# Swapping side chains in a minibinder against a Salinispora phosphopantetheine binding protein

The target, a Salinispora phosphopantetheine binding protein or possibly one domain of it: MTPETVLELRELPRHERREALEVIVAEQFRTKLLMEEGEEFPAEISFFDLGCTSLIIADVKEQLEMLLGCPISATVMFNQPTLEQFVNYLADDILRLSAT

The starting binder, a helical miniprotein of 91 residues: SSYAEKVVEAAEKDAENLDDEKVFEVVAHLQYAFLGIENLREEQKKKMQELWKKVEKKLEKNPELMKEVLERMRKFLGDEFEDFMKFMSGN

Computed backbone of the complex, before any changes:
């Protein structure tokens, strides 16, 4: 069964999906880092340099797996450790939001 | 130094005063460092094993915490879980 979040992303025009996904993903990290609502999340700074502990990374992975209904690779998060890189992975490899 | 080396250093720091909350932080660090194990020197790999033994001693005293930690480790590592445990046991 496809999660409601994924259904909502697919209802958007293709060129809007990646940005919408980025907002969703950034919010998970923002909440764990105790950032203020609406505070801009730096997309090109590594999660470690932003103050994400290894435990925060694990928590965000788990929550996104629930929200998106699919497994997420811990190895990819290790090797692509910025919001921009991670969102590209989710959009292109996991959800295939640009396919067609 | 590599990102994996920084994670081992963070684990070592968190293990200085190991309590039930810090166990989760140290385990998370060790798991993440393991994903980058190819970038670690032998002395750092031995440090990981040493820290894991501290974690094991803590968990032996608390079976419910041990169960929770192992469940989280399996969820995080997936297919790498058995390799991680083999590495940490020195085999």
């Amino acid at each position: 069964m496809t999660p409601e979040t994924v259904l909502e992303l697919r209802e958007l025009p293709r060129h809007e999906r990646r940005e919408a996904l980025e907002v969703i993903v950034a919010e998970q990290f923002r909440t764990k880092l105790l950032m203020e609502e609406g505070e801009e999340f730096p997309a090109e700074i590594s999660f470690f340099d932003l103050g994400c502990t290894s435990l925060i990374i694990a928590d965000v992975k788990e929550q996104l797996e629930m929200l998106l209904g699919c497994p997420i690779s811990a190895t990819v998060m290790f090797n692509q450790p910025t919001l921009e890189q991670f969102v590209n992975y989710l959009a292109d490899d996991i959800l295939r939001l640009s396919a067609t | 130094s590599s990102y994996a080396e920084k994670v081992v250093e963070a684990a070592e720091k968190d293990a200085e005063n190991l309590d039930d909350e810090k166990v989760f932080e140290v385990v998370a660090h060790l798991q993440y460092a393991f994903l980058g194990i190819e970038n670690l020197r032998e002395e750092q790999k031995k440090k990981m094993q040493e820290l894991w033994k501290k974690v094991e001693k803590k968990l032996e005293k608390n079976p419910e915490l041990m169960k929770e930690v192992l469940e989280r480790m399996r969820k995080f590592l997936g297919d790498e879980f058995e390799d991680f445990m083999k590495f940490m046991s020195g085999n």

The target site is mostly helical. It offers nonpolar surface at Phe48, Leu55, Ile57, Ala58, Ala74 and Phe78, hydroxyl groups at Thr53, Ser54 and Thr75, and charges at Asp59, Lys61 and Glu62.

All structures and binding effects here are computed estimates that still need testing by experiment. Every swap is in the binder, and each mutant is compared with the parent sequence, meaning the best design so far.

## 1. F24L+L35Y+L65K+F76A

Problem: What does F24L+L35Y+L65K+F76A do to the starting binder?

Solution: Computed binding goes down, and the mutant is dropped. In the parent sequence, Leu35 rests against target Ala74 and Phe78, and Phe76 against target Ala58, Lys61 and Ala74. The mutant cannot be placed reliably on the target. Disturbed nonpolar packing is a plausible cause, but no swap is isolated.

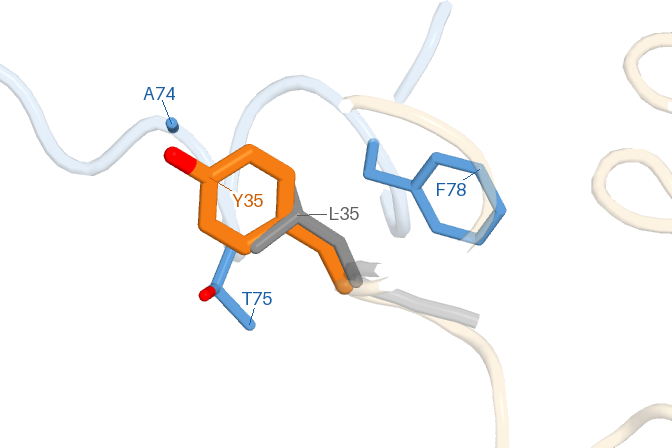
L35Y beside target Ala74, Thr75 and Phe78, with the old side chain gray, the new one orange and target residues blue. These views use one predicted model apiece and draw its polar contacts as dashes; the discussion ignores those that don't recur across predictions.

## 2. Y3Q+E80H

Problem: How does Y3Q+E80H fare?

Solution: It is predicted to improve binding and becomes the parent sequence. Binder Tyr3 lies against target Phe48 and Phe78, whereas Gln3 contacts Phe78 and hydrogen bonds to its backbone. His80 grazes target Thr75, where Glu80 has no lasting contact. Binder Lys6 also gains a salt bridge to target Asp49, and binder Val7 meets target Phe48. Either swap could be responsible.

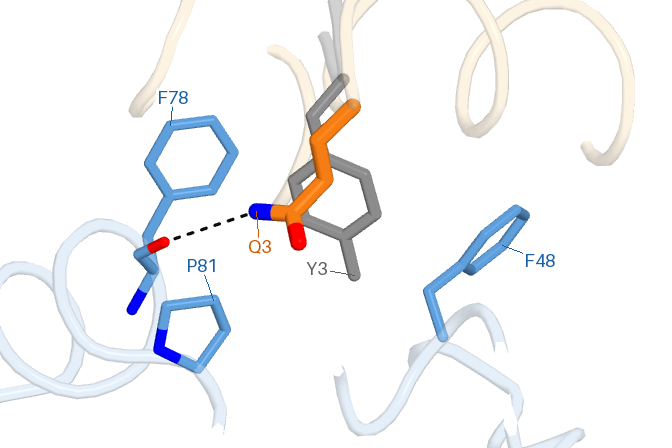
Y3Q with target Phe48, Phe78 and Pro81.

## 3. Y32V

Problem: What happens with Y32V alone?

Solution: Computed binding goes up, and Val32 is carried forward. Tyr32 contacts target Ser54, Ile57 and Phe78 and hydrogen bonds to the Met77 backbone. Valine sits against target Phe48, Ser54 and Phe78, while binder Lys75 gains a backbone hydrogen bond with target Lys61. The binder's Gln3 hydrogen bond and its Lys6 and Val7 contacts disappear, suggesting that a compact nonpolar fit outweighs them.

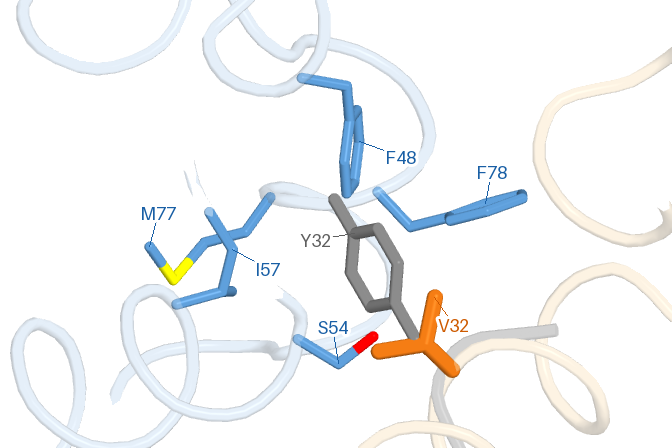
Y32V among target Phe48, Ser54, Ile57, Met77 and Phe78.

## 4. V32A+L35G

Problem: What is the effect of V32A+L35G?

Solution: The predicted effect is strongly negative. Binder Val32 and Leu35 both lean on target Phe78, and with them shortened, no dependable binding arrangement emerges. The swaps probably remove too much nonpolar surface, and glycine may also loosen the binder's second helix.

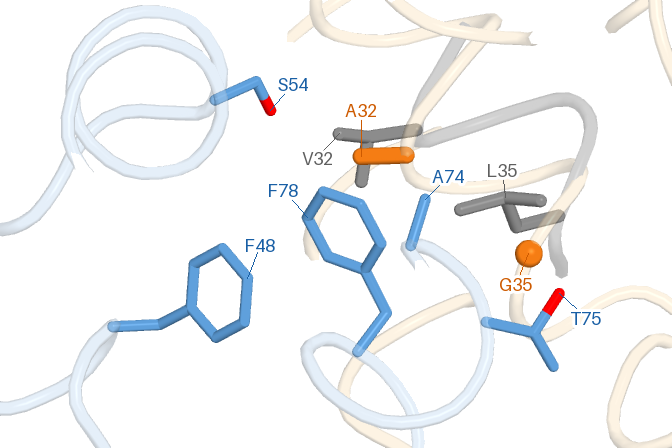
V32A+L35G facing target Phe48, Ser54, Ala74, Thr75 and Phe78.

## 5. Q3W+F76D

Problem: How does the binder respond to Q3W+F76D?

Solution: Computed binding falls sharply, and the binder's position becomes uncertain. In the parent sequence, Gln3 meets target Phe48 and Phe78, and Phe76 covers target Ala58, Lys61 and Ala74. Burying a charged aspartate against those alanines would likely be costly, though the bulky tryptophan may contribute too.

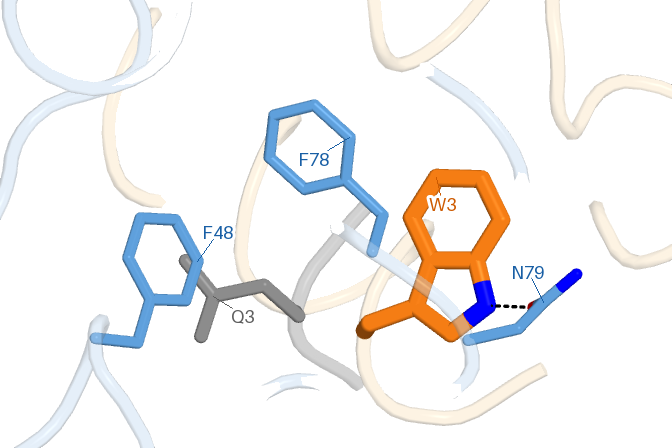
Q3W near target Phe48, Phe78 and Asn79.

## 6. E42K+R72K

Problem: What comes of introducing lysines with E42K+R72K?

Solution: The pair is predicted to impair binding greatly. Binder Arg72 forms salt bridges with target Asp59 and Glu62, while Lys72 only brushes Glu62, which now pairs with binder Lys75. Position 42 has no stable target contact in either form. Weaker charge pairing at 72 may matter, but an indirect effect of E42K cannot be excluded.

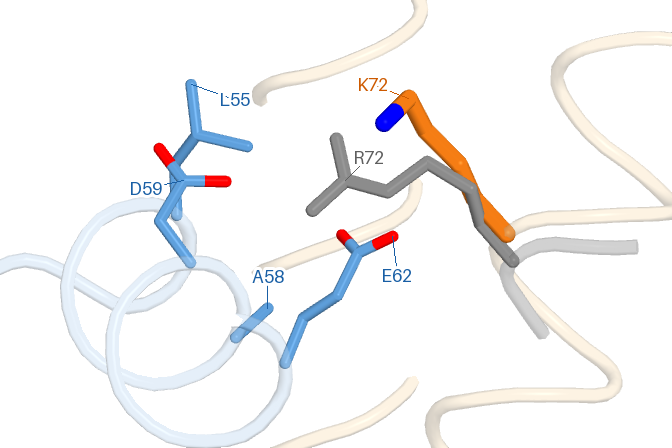
R72K with target Leu55, Ala58, Asp59 and Glu62.

## 7. R72V+K75Q

Problem: Where does R72V+K75Q lead?

Solution: Computed binding drops steeply. Val72 loses the arginine's salt bridges to target Asp59 and Glu62. Gln75 only skims target Lys61 and Glu62, without the lysine's backbone hydrogen bond. Removing positive charge opposite an acidic patch is a likely explanation.

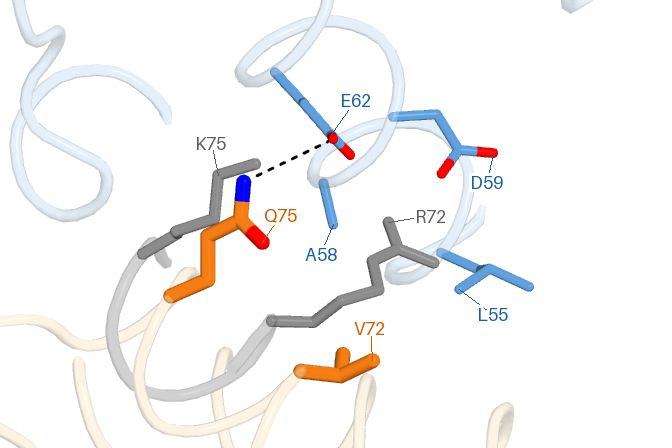
R72V+K75Q opposite target Leu55, Ala58, Asp59 and Glu62.

## 8. Q3F+G36F

Problem: What do the aromatic rings of Q3F+G36F do?

Solution: Their predicted effect is negative. Phe3 keeps glutamine's neighbors, target Phe48 and Phe78. Phe36 reaches target Thr75, Phe78 and Asn79, where glycine hardly meets Phe78. Binder Lys75 and Phe76 find new partners, but Leu35 loses target Phe78, Val32 loses target Ser54, and Lys75 loses its backbone hydrogen bond. The added bulk may displace existing packing.

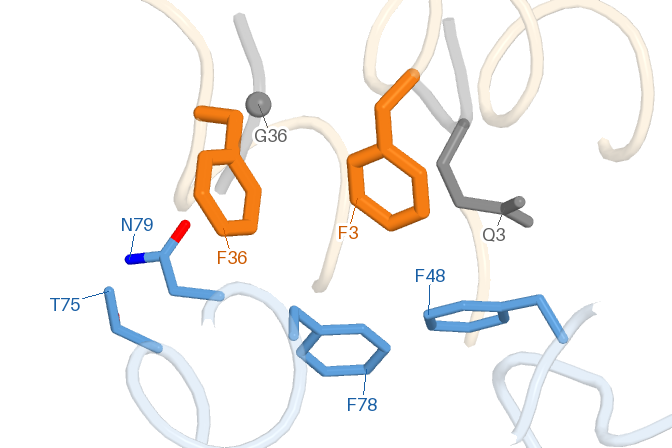
Q3F+G36F beside target Phe48, Thr75, Phe78 and Asn79.

## 9. Q3W+L35W+R72H+F76M

Problem: How does Q3W+L35W+R72H+F76M compare with the parent sequence?

Solution: It is predicted to impair binding severely. The swaps alter binder residues facing target Phe78, the acidic Asp59 and Glu62, and the surface around Ala58. No trustworthy model of the complex results, so contacts cannot show which change matters most.

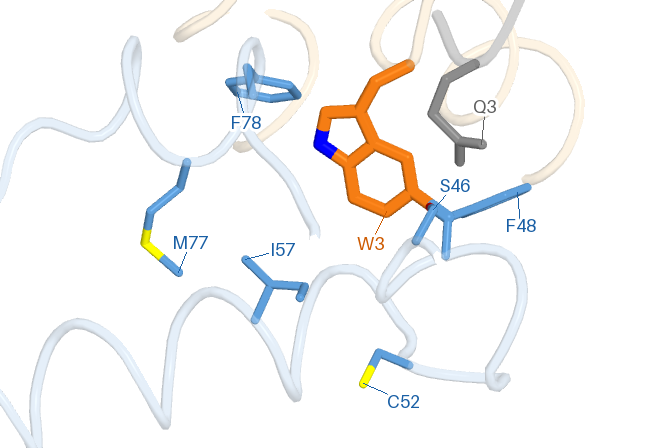
Q3W with target residues including Phe48, Ile57, Met77 and Phe78.

## 10. Q3E

Problem: What follows when Q3E turns an amide into an acid?

Solution: Computed binding goes down. Unlike glutamine, binder Glu3 contacts target Phe48 without Phe78, and it brings a negative charge close to target Asp49. The side chains are similar in size, so repulsion is a reasonable inference.

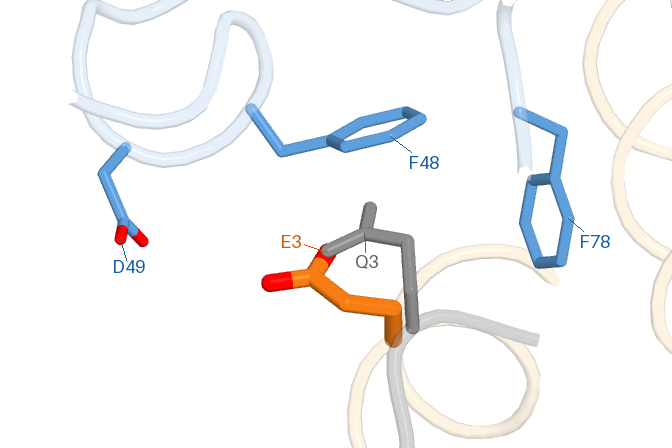
Q3E near target Phe48, Asp49 and Phe78.

## 11. E25F

Problem: How does E25F turn out?

Solution: This swap is predicted to impair binding. Glutamate and phenylalanine both lie against target Leu55, but in the mutant, binder Phe24 loses that residue and Arg72 loses its salt bridges. A new bridge from binder Lys75 to target Glu62 apparently does not compensate. The ring may shift the neighboring interface.

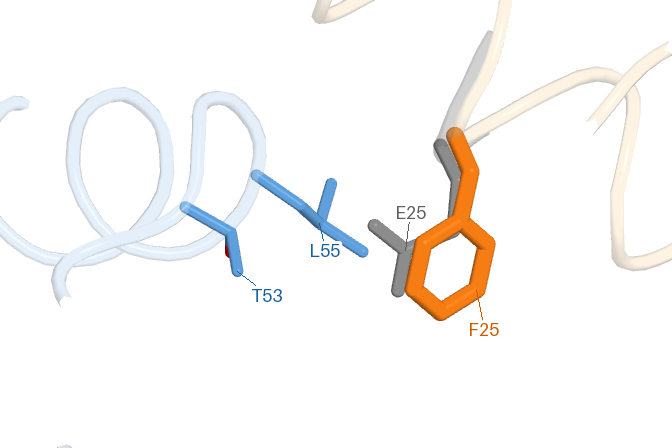
E25F beside target Thr53 and Leu55.

## 12. E25K+L35G

Problem: What does E25K+L35G bring?

Solution: A large fall in computed binding follows, with no reliable placement of the binder. In the parent sequence, Glu25 touches target Leu55, and Leu35 covers target Ala74 and Phe78. Mutant 4 shares L35G and fares similarly, which casts suspicion on glycine without isolating it.

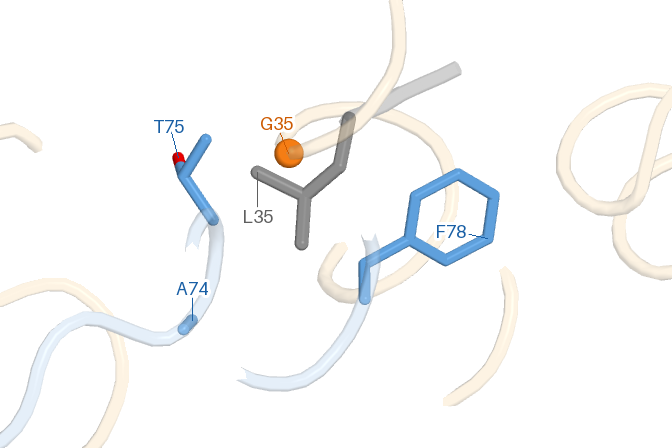
L35G facing target Ala74, Thr75 and Phe78.

## 13. Q3M

Problem: What difference does Q3M make?

Solution: The predicted effect is strongly negative. Methionine contacts target Phe48 and Phe78 just as glutamine does, and binder Lys75 gains a salt bridge to target Glu62. The contacts do not explain this result.

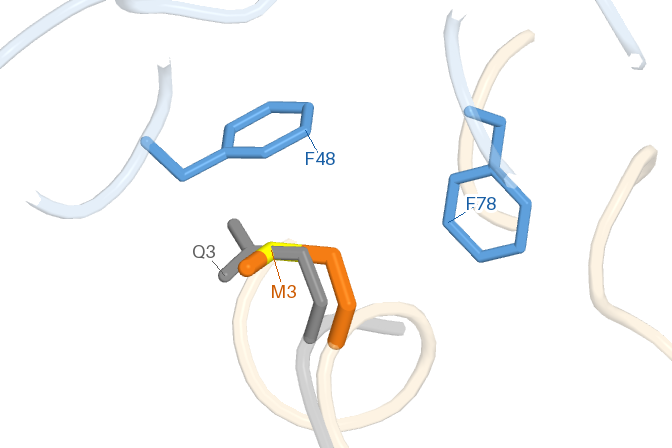
Q3M with target Phe48 and Phe78.

## 14. H29N+N39S+L70E+H80E

Problem: What happens with H29N+N39S+L70E+H80E?

Solution: Computed binding goes up, and all four swaps enter the parent sequence. Asn29 keeps histidine's hydrogen bond to target Ser54 without its packing. Glu80 gives up the hydrogen bond that His80 by now makes to target Thr75, and positions 39 and 70 remain without lasting target contacts. Binder Leu35 gains target Thr75, and Lys75 replaces Arg72 as the partner of target Glu62. The interface may settle more comfortably, but no single swap can be credited.

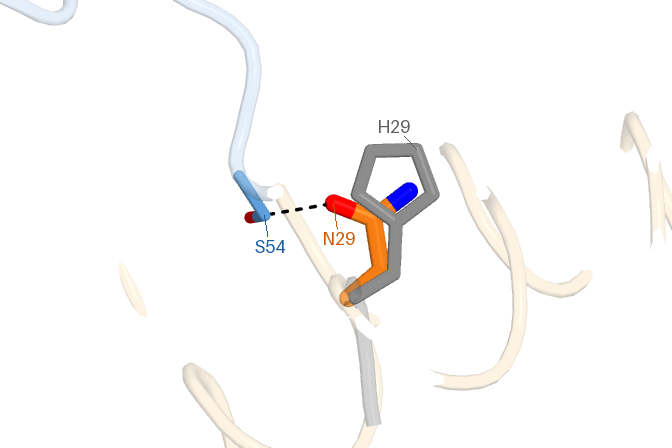
H29N beside target Ser54.

## 15. Q3E+I37A

Problem: How does the new parent sequence respond to Q3E+I37A?

Solution: The mutant is predicted to impair binding. Glu3 retains contact with target Phe48 and Phe78 but again approaches Asp49, and binder Phe24 loses target Leu55. Position 37 has no steady partner either way. This fits the repulsion inferred for mutant 10.

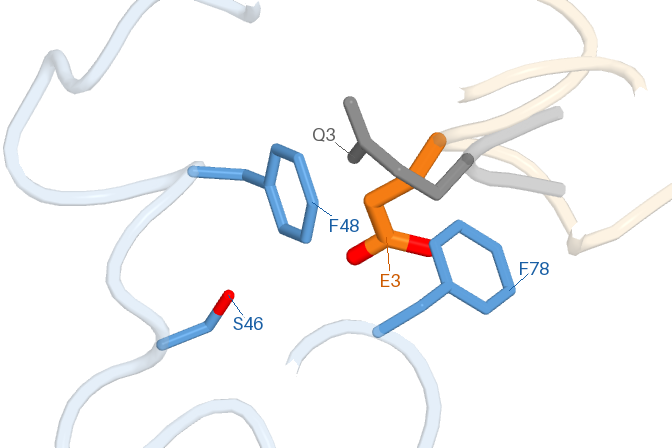
Q3E near target Ser46, Phe48 and Phe78.

## 16. D19N+G36L+E70K+K75E

Problem: What is the result of D19N+G36L+E70K+K75E?

Solution: Computed binding goes far down. Binder Lys75 has a backbone hydrogen bond with target Lys61 and a salt bridge with Glu62, whereas Glu75 sets a like charge beside Glu62. Leu36 makes only glancing contact, positions 19 and 70 make none that lasts, and binder Gln3 and Leu35 slip off target Phe78. Charge reversal at 75 is a plausible cause, though it is not tested alone.

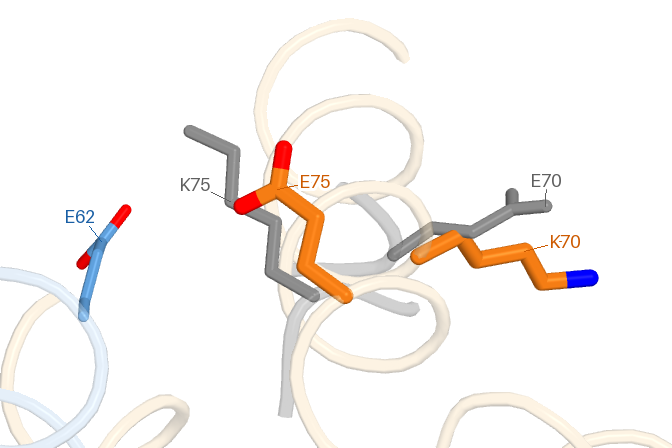
K75E and E70K with target Glu62.

## 17. F76Y

Problem: What does adding a hydroxyl through F76Y do?

Solution: Computed binding is about unchanged, and Phe76 stays. Tyrosine covers the same target residues, Ala58, Lys61 and Ala74, and adds a backbone hydrogen bond with Lys61. The shared aromatic ring seems to be what counts.

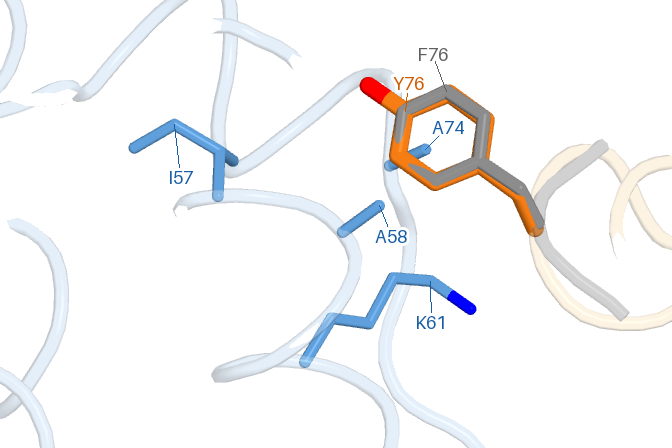
F76Y against target Ile57, Ala58, Lys61 and Ala74.

## 18. R72K

Problem: How does R72K behave by itself?

Solution: The predicted effect is roughly neutral, and Arg72 is retained. Arginine pairs with target Asp59 and lysine with target Glu62, so either positive side chain appears serviceable. The drop in mutant 6 may therefore reflect E42K or the different parent sequence.

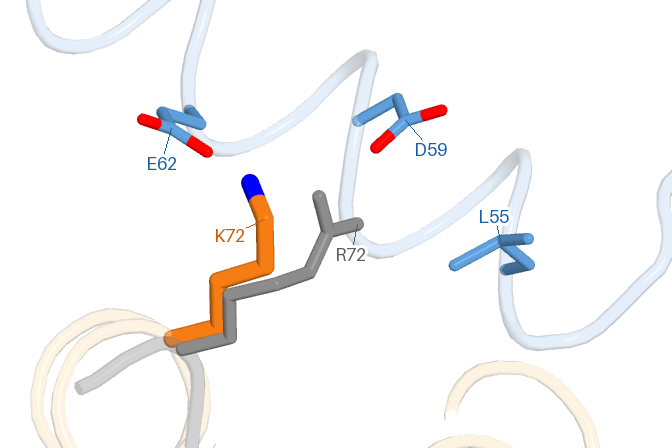
R72K near target Leu55, Asp59 and Glu62.

## 19. Q3I+L35S

Problem: What effect does Q3I+L35S have?

Solution: It is predicted to impair binding markedly. Ile3 keeps contact with target Phe48 and Phe78, but Ser35 reaches only Phe78, losing leucine's contacts with target Ala74 and Thr75. Binder Lys75 also loses its backbone hydrogen bond. Small, polar serine probably covers this patch poorly, although Q3M shows that a change at position 3 alone can be costly.

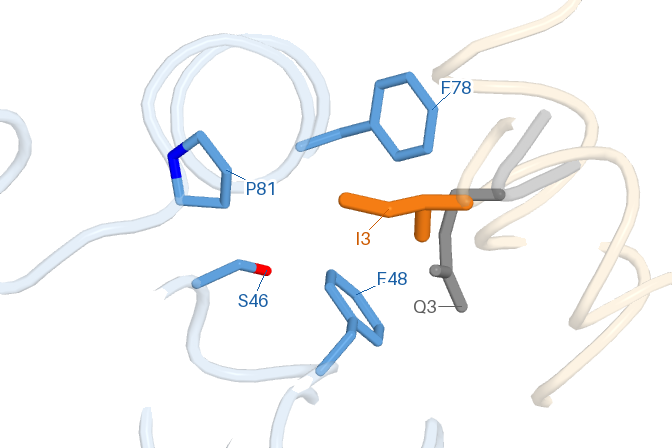
Q3I among target Ser46, Phe48, Phe78 and Pro81.

## What this target wants from a binder

The best design is mutant 14, which differs from the start by Y3Q+H29N+Y32V+N39S+L70E+E80H. Its predicted binding is far better than the starting binder's, and its interface is modelled with confidence.

Its sequence: SSQAEKVVEAAEKDAENLDDEKVFEVVANLQVAFLGIESLREEQKKKMQELWKKVEKKLEKNPELMKEVEERMRKFLGDEFEDFMKFMSGN

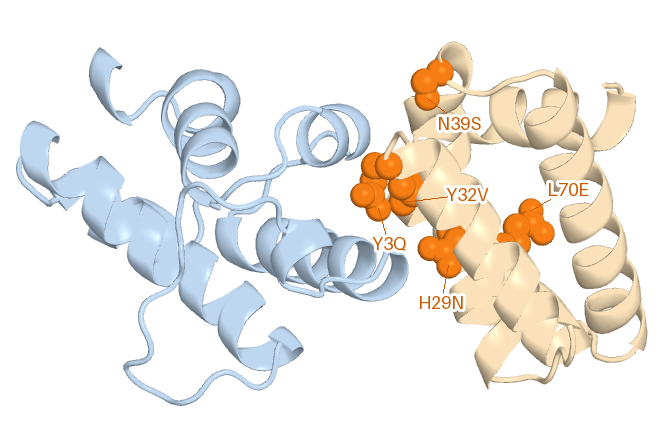
The whole final complex, with the target pale blue, the binder pale orange and side chains that differ from the start as orange spheres.

The predictions favor moderately sized nonpolar side chains around target Phe48, Ala74 and Phe78, supplied by binder Val32 and Leu35. Valine in place of tyrosine at 32 is the only gain traced to a single swap. Nearby, binder position 3 does best with glutamine among the residues tried. An aromatic ring at binder position 76, either phenylalanine or tyrosine, suits target Ala58, Lys61 and Ala74.

Binder Phe24, Glu25 and Ala28 surround target Leu55, while Asn29 offers target Ser54 a hydrogen bond partner. Opposite target Asp59 and Glu62, the predictions favor positive charge: arginine or lysine at binder position 72, and lysine at 75.

They disfavor glutamate or methionine at binder position 3 and phenylalanine at 25. With less certainty, because the evidence comes from combined swaps, they also argue against shrinking or enlarging Leu35, adding bulk at Gly36, removing the ring at 76, and neutralizing or reversing the charges that face the target's acidic patch.